Engineer: The target is gamma-crystallin D: LSSPSLQITFYEDRGFQGRHYECSSDHANLQPYVGRCNSIRVDSGCWMLYEQPNFSGCQYFLRRGDYPDYQQWMGLSDSIRSCRLI

The starting nanobody, numbered sequentially like the target, is: EVQLVESGGGLVQPGGSLRLSCAASGRISSDWGMAWFRQAPGQEREFVAGIMLSTEALLYADSVRGRFTNSRDNSKNTLYLQMNSLRAEDTAVYYCAARDLSGRDRRPFKEYADYWGQGTLVTVSS

Modelled complex:
Amino acid sequence: LSSPSLQITFYEDRGFQGRHYECSSDHANLQPYVGRCNSIRVDSGCWMLYEQPNFSGCQYFLRRGDYPDYQQWMGLSDSIRSCRLI
Amino acid sequence: EVQLVESGGGLVQPGGSLRLSCAASGRISSDWGMAWFRQAPGQEREFVAGIMLSTEALLYADSVRGRFTNSRDNSKNTLYLQMNSLRAEDTAVYYCAARDLSGRDRRPFKEYADYWGQGTLVTVSS
């Protein structure tokens, strides 16, 4: 709140709509917080995202920017299950 | 029409490195993705790494993440694949591919692409 933090926001629906979850640290399991993910906003930092929990499966690398649908990160589906800050 | 030409393949020892290049000619816009695929003898062609040109987001197959890096030179319309820590199982013909993602087709890029290069052979052997 008082100082910038590294963060990425996962949105349920395209165009940054629907429920969202703001994340500023590594998560080995995003399932409790993120169901479907159809848009992403990276406010700072660079992030590795994974299709499966525990940093498994195909890996996406996203730098700061707006990703209004999953084609923008070449996503295979609307499923992102772990993330790691670089 | 788009043409893709790969180069940089060769023979390398396990643990070594190679850098592949894919020179694209023709019109490729920011609404396109580009990728590397590979095919070993007797196996189906498999996705290796991709880049979305508008966002520069990168996608890597599980088998190569942490070892391979995609990058692009916008001024030369060229895609690079830096391959480090090479293993015998990386031996394959590597293909550059491109796809226009602006349409309504939502099939994953890993399943097919609009344009393909001729391939460049990488052999990892002691």
């Amino acid at each position: 709140l008082s100082s910038p933090s590294l963060q990425i926001t996962f949105y349920e629906d395209r165009g940054f709509q629907g429920r969202h979850y703001e994340c500023s640290s590594d998560h080995a399991n995003l399932q409790p917080y993120v169901g479907r993910c159809n848009s992403i906003r990276v406010d700072s930092g660079c992030w590795m995202l994974y299709e499966q929990p525990n940093f498994s499966g195909c890996q996406y690398f996203l730098r700061r920017g707006d990703y209004p649908d999953y084609q923008q990160w070449m996503g295979l589906s609307d499923s992102i299950r772990s993330c790691r800050l670089i | 029409e788009v043409q893709l030409v790969e180069s940089g393949g060769g023979l390398v020892q396990p643990g070594g490195s190679l850098r592949l290049s894919c020179a694209a000619s023709g019109r490729i816009s920011s609404d396109w993705g580009m990728a590397w695929f590979r095919q070993a003898p007797g196996q189906e062609r498999e996705f290796v790494a991709g880049i979305m040109l508008s966002t520069e987001a990168l996608l890597y197959a599980d088998s190569v993440r942490g070892r391979f890096t995609n990058s692009r030179d916008n001024s030369k319309n060229t895609l690079y694949l830096q391959m480090n820590s090479l293993r015998a199982e990386d031996t394959a013909v590597y293909y550059c591919a491109a796809r226009d993602l602006s349409g309504r087709d939502r099939r994953p890029f890993k399943e097919y692409a609009d344009y393909w290069g001729q391939g460049t052979l990488v052999t990892v052997s002691s």

Analyst: All structures and mutation effects here are computed predictions, not measurements.

Engineer: What do p.Ser54Leu and p.Ala57Leu do in the binder's CDR2?

Analyst: They are predicted to impair binding severely. Ser54 originally hydrogen-bonds to target Gln72, and Ala57 rests against target Leu62 and Trp73. Leucine cannot make that side-chain bond and may crowd position 57, but the variant has no reliable placement.

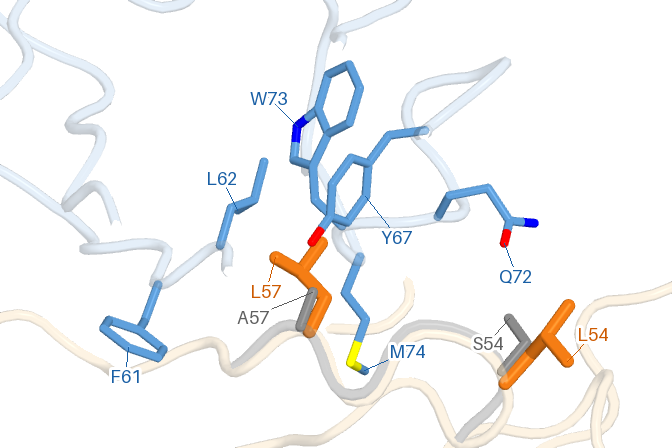
p.Ser54Leu and p.Ala57Leu are overlaid on the earlier pose, with old side chains gray, new ones orange, and target residues, including Leu62, Gln72 and Trp73, blue. Each close-up shows one of several predicted models, with close polar atoms joined by dashes; the text follows the consensus of the predictions, so the two can differ.

Engineer: And p.Thr55Lys with p.Leu58Trp, also in CDR2?

Analyst: Predicted binding is greatly impaired. Thr55 normally contacts target Tyr67 and bonds to the Gln72 backbone, while Leu58 meets target Phe61 through packing and a backbone hydrogen bond. Larger residues may not fit, though the new pose is uncertain.

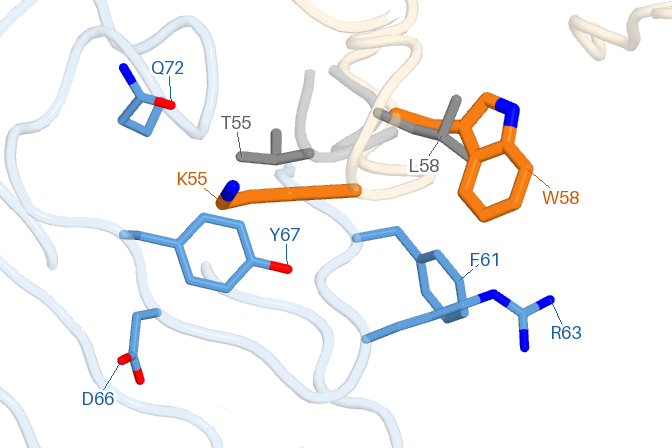
p.Thr55Lys and p.Leu58Trp appear with target Phe61, Tyr67 and Gln72.

Engineer: What about p.Met52Gly and p.Leu58Thr in that loop?

Analyst: The pair is predicted to impair binding sharply. Met52 lies against target Gln72 and Met74, whereas glycine only grazes Met74. Thr58 keeps the backbone bond to target Phe61 but loses the packing, so either loss could matter.

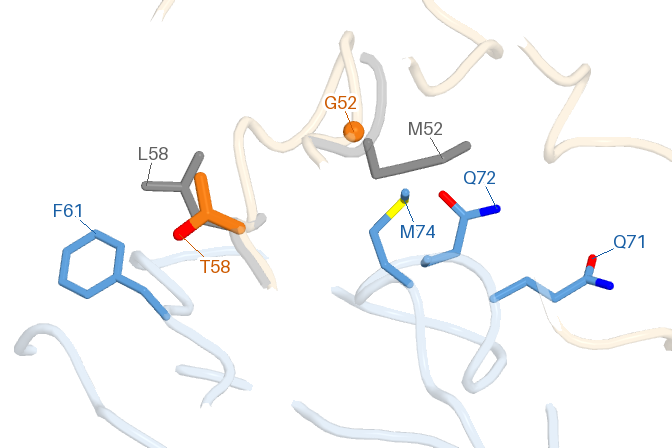
p.Met52Gly and p.Leu58Thr are shown with target Phe61, Gln72 and Met74.

Engineer: Suppose p.Met52Arg comes with p.Asp105Asn in CDR3?

Analyst: That is expected to impair binding heavily. Arg52 retains methionine's packing and adds hydrogen bonds to target Gln71 and Gln72, while binder Ser54 loses its bond. Position 105 skims target Gln71 either way. The extra bonds may not repay confining a charge.

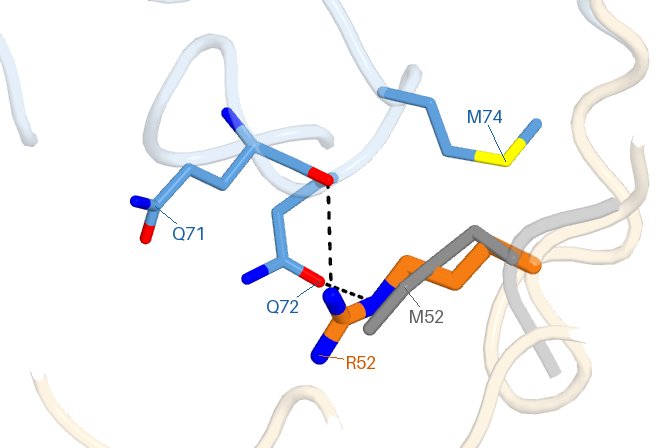
p.Met52Arg is drawn with target Gln71, Gln72 and Met74.

Engineer: How does p.Glu56Arg fare in CDR2?

Analyst: It is predicted to improve binding, giving a new working design. Surprisingly, it gives up a salt bridge to target Arg63, which arginine hardly reaches. Binder Asp105 and Arg106 gain backbone hydrogen bonds to target Gln71 and Tyr70, so the benefit may be indirect.

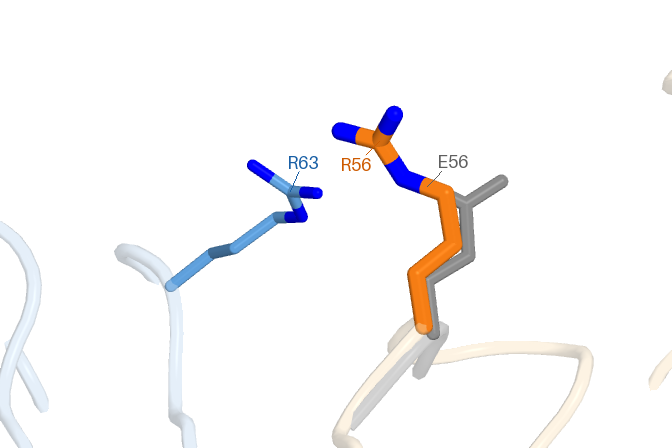
p.Glu56Arg is shown with target Arg63.

Engineer: On that design, what about p.Gly33Phe in CDR1 with p.Leu58Arg?

Analyst: Binding is predicted to be badly impaired, with no dependable pose. Gly33 sits just within reach of target Met74, where a ring may not fit, and arginine is probably a poor substitute for leucine against target Phe61.

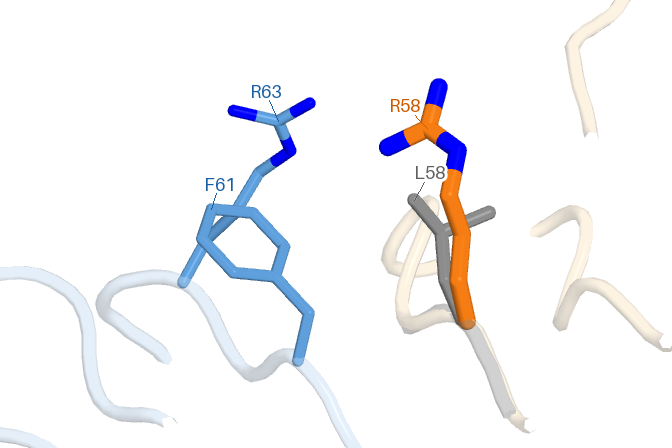
p.Leu58Arg is overlaid on the earlier pose with target Phe61 and Arg63.

Engineer: And p.Phe109Tyr in CDR3?

Analyst: This is predicted to impair binding. The ring trades target Met74 for Leu76, and binder Arg106 loses its bond to target Tyr70. The added hydroxyl may suit this hydrophobic patch poorly.

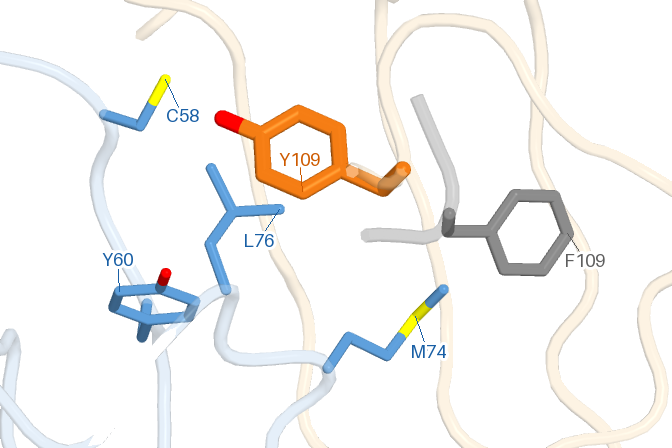
p.Phe109Tyr appears near target Met74 and Leu76, with the old binder overlaid on the new pose.

Engineer: What does p.Met52Ser do alone?

Analyst: It greatly impairs predicted binding. Serine keeps contact with target Met74 but not Gln72, and binder Arg106 loses a salt bridge to target Asp69. Serine is probably too short to span the site.

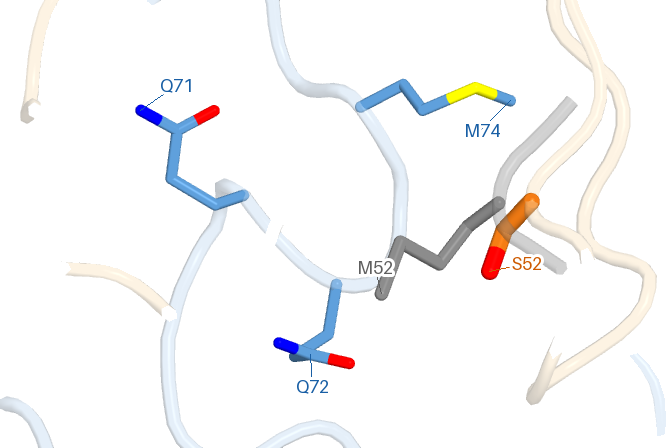
p.Met52Ser is shown with target Gln71, Gln72 and Met74.

Engineer: What about p.Ile51Val in CDR2 with p.Pro108Lys in CDR3?

Analyst: Together they are predicted to impair binding. Position 51 still brushes target Met74 and position 108 still meets Leu76, but binder Arg106 loses its bond to target Tyr70. Removing proline might loosen the loop.

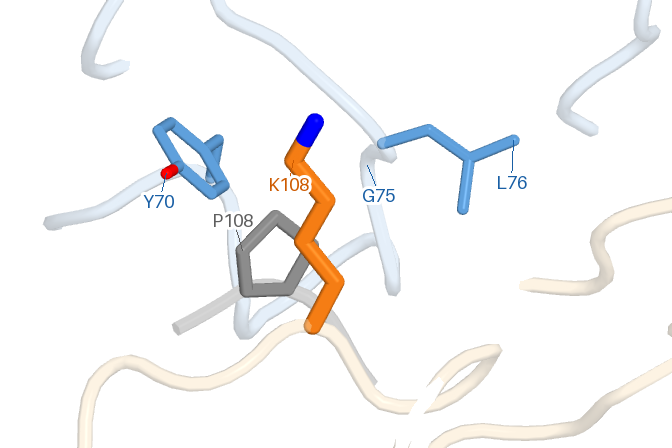
p.Pro108Lys is drawn with target Tyr70, Gly75 and Leu76.

Engineer: And p.Leu58Thr by itself?

Analyst: Predicted binding is impaired. The backbone bond to target Phe61 survives, but the packing disappears, suggesting that this aromatic ring needs a larger hydrophobic partner.

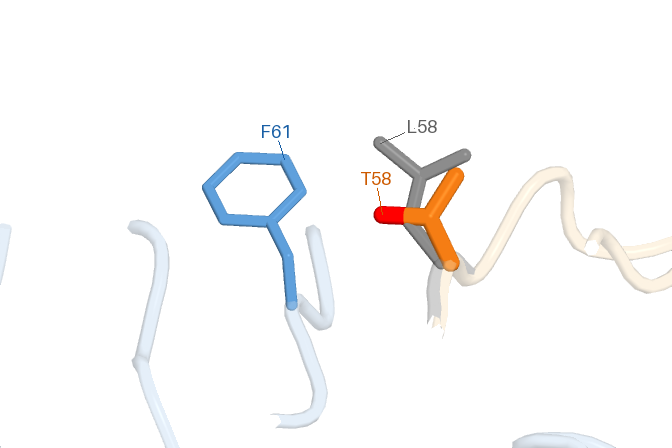
p.Leu58Thr is shown with target Phe61.

Engineer: How about p.Met52Asn with p.Leu101Tyr in CDR3?

Analyst: The combination is predicted to improve binding and becomes the working design. Asn52 preserves contact with target Gln72 and Met74, and its neutral amide bonds to the Gln71 backbone. Tyr101 keeps leucine's contact with Gln71 and also reaches Met74. Either could outweigh the loss of binder Ser54's hydrogen bond.

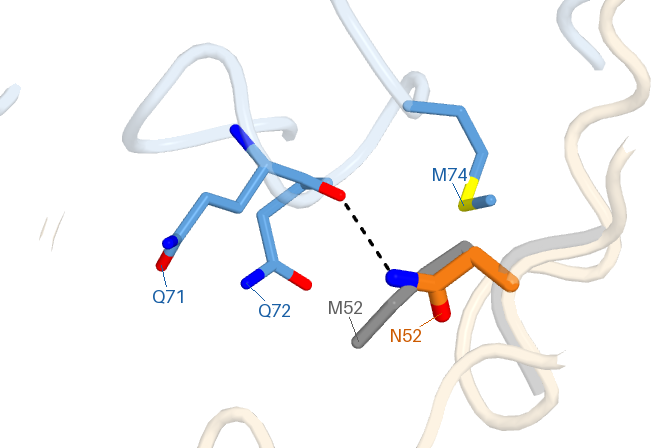
p.Met52Asn appears with target Gln71, Gln72 and Met74.

Engineer: What happens with p.Asp105Ser and p.Arg107Tyr in CDR3?

Analyst: They are predicted to impair binding substantially. Ser105 retains the backbone bond to target Gln71, but Tyr107 lacks arginine's faint contacts with Tyr70 and Gln71. Between them, binder Arg106 loses its salt bridge to target Asp69, suggesting a disturbed loop.

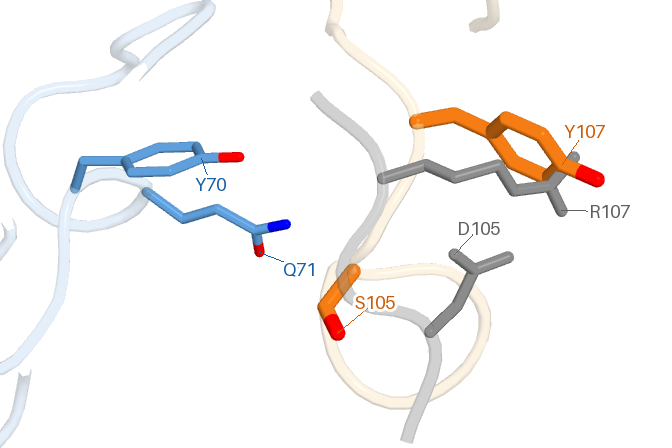
p.Asp105Ser and p.Arg107Tyr are shown with target Tyr70 and Gln71.

Engineer: And p.Ile51Trp with p.Leu58Met?

Analyst: Expect severely impaired binding. Met58 preserves both interactions with target Phe61, and position 51 remains marginal to Met74, so local contacts don't explain it. Farther away, binder Arg106 again loses its bridge to target Asp69.

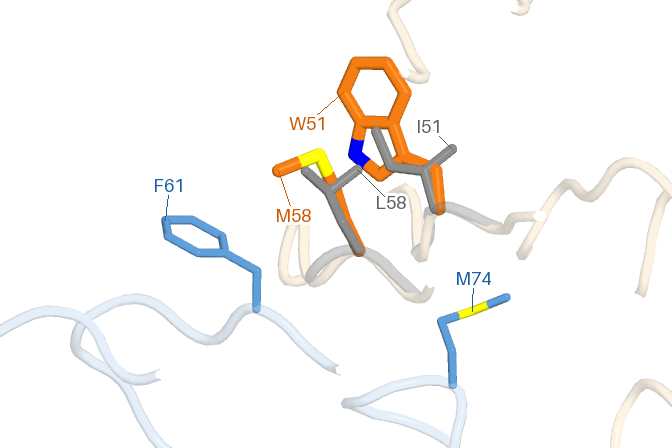
p.Ile51Trp and p.Leu58Met appear with target Phe61 and Met74.

Engineer: What if p.Trp32Tyr in CDR1 accompanies the reversion p.Arg56Glu?

Analyst: Predicted binding is essentially unchanged, so the working design keeps Trp32 and Arg56. Neither aromatic at 32 holds a steady target contact. Glu56 replaces a like-charge pairing with a salt bridge to target Arg63, yet the pair brings no net benefit.

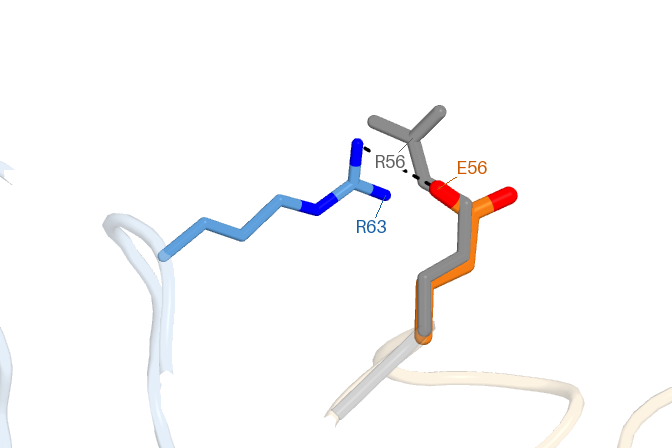
p.Arg56Glu is drawn with target Arg63.

Engineer: What about p.Leu59Ile in CDR2 with p.Ala113Val in CDR3?

Analyst: These are predicted to improve binding, and both join the working design. Ile59 contacts target Tyr60, Met74 and Leu76, as leucine does, while position 113 has no lasting target contact before or after. Beta-branching might steady the backbone, but the contacts don't explain the gain.

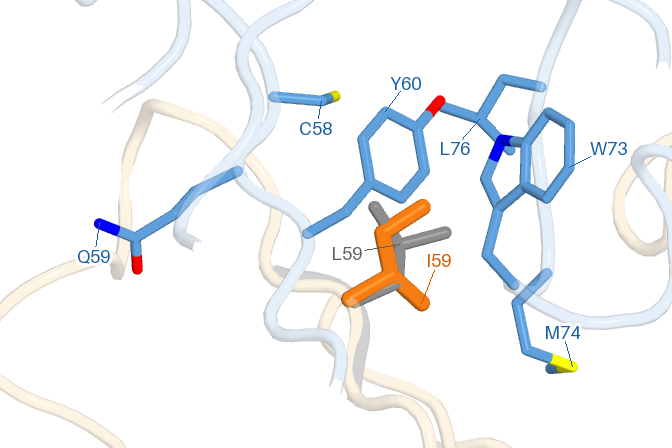
p.Leu59Ile is shown with target Tyr60, Met74 and Leu76.

Engineer: And p.Ala57Val with p.Tyr101Gln?

Analyst: They impair predicted binding dramatically. Val57 adds target Leu62 and Tyr67 to alanine's Trp73 contact, but binder Leu58 stops packing against target Phe61, perhaps through crowding. Gln101 keeps target Gln71 and loses Met74, so both mutations are suspect.

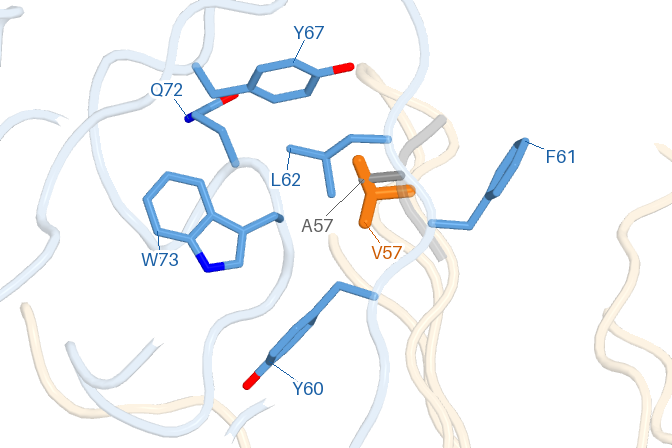
p.Ala57Val appears with target Phe61, Leu62, Tyr67 and Trp73.

Engineer: How does p.Ile51Arg fare?

Analyst: It makes little difference to predicted binding and isn't carried forward. Both residues only graze target Met74, which may explain why a charge is tolerated.

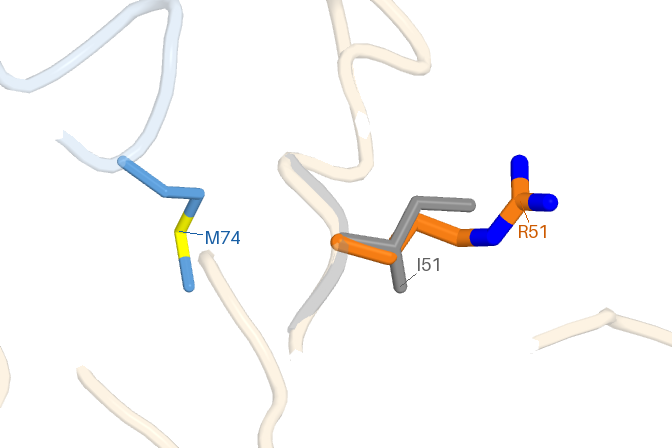
p.Ile51Arg is shown with target Met74.

Engineer: What about p.Asn52Asp with p.Asp105Thr?

Analyst: Binding is predicted to be strongly impaired, and the pose is unreliable. Both original residues hydrogen-bond to target Gln71. Aspartate at 52 lacks asparagine's donor group and brings charge beside target Met74, though Thr105 could also contribute.

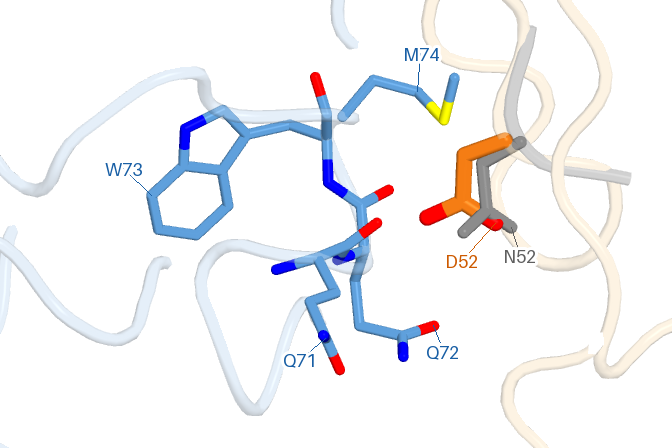
p.Asn52Asp is overlaid on the earlier pose with target Gln71, Gln72 and Met74.

Engineer: Which design is best overall?

Analyst: The one carrying p.Met52Asn, p.Glu56Arg, p.Leu59Ile, p.Leu101Tyr and p.Ala113Val. It has a confidently modelled interface and is predicted to bind far better than the start: EVQLVESGGGLVQPGGSLRLSCAASGRISSDWGMAWFRQAPGQEREFVAGINLSTRALIYADSVRGRFTNSRDNSKNTLYLQMNSLRAEDTAVYYCAARDYSGRDRRPFKEYVDYWGQGTLVTVSS

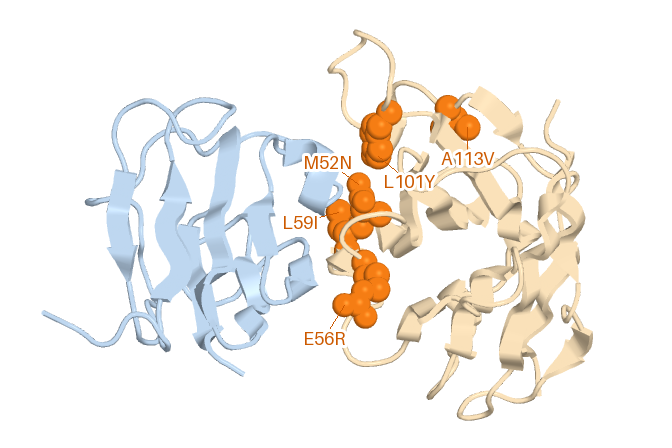
The final complex shows the target in pale blue, the binder in pale orange and the changed side chains as orange spheres.

Engineer: What does this target want from a binder?

Analyst: The predictions favor backbone pairing of binder Leu58 and Tyr60 with target Phe61 and Gln59, with leucine also covering Phe61. Framework Arg65 supports this by contacting target Tyr50 and bonding to the Phe55 and Gly57 backbone.

The target's Met74 and Leu76 patch suits hydrophobic partners: binder Ile59, Pro108, Phe109 and the Tyr101 ring. Position 52 seems to need a neutral side chain long enough to meet target Gln72 and Met74, with asparagine favored alongside Tyr101. Binder Thr55, Asp105 and Arg106 add hydrogen bonds along target Tyr70 to Gln72, whereas a salt bridge from position 56 appears dispensable.

The predictions argue against serine at binder position 52, threonine at 58 and tyrosine at 109. Charge at 52, bulk at 57 and substitutions at 105 also look risky, though those appear only in paired mutations.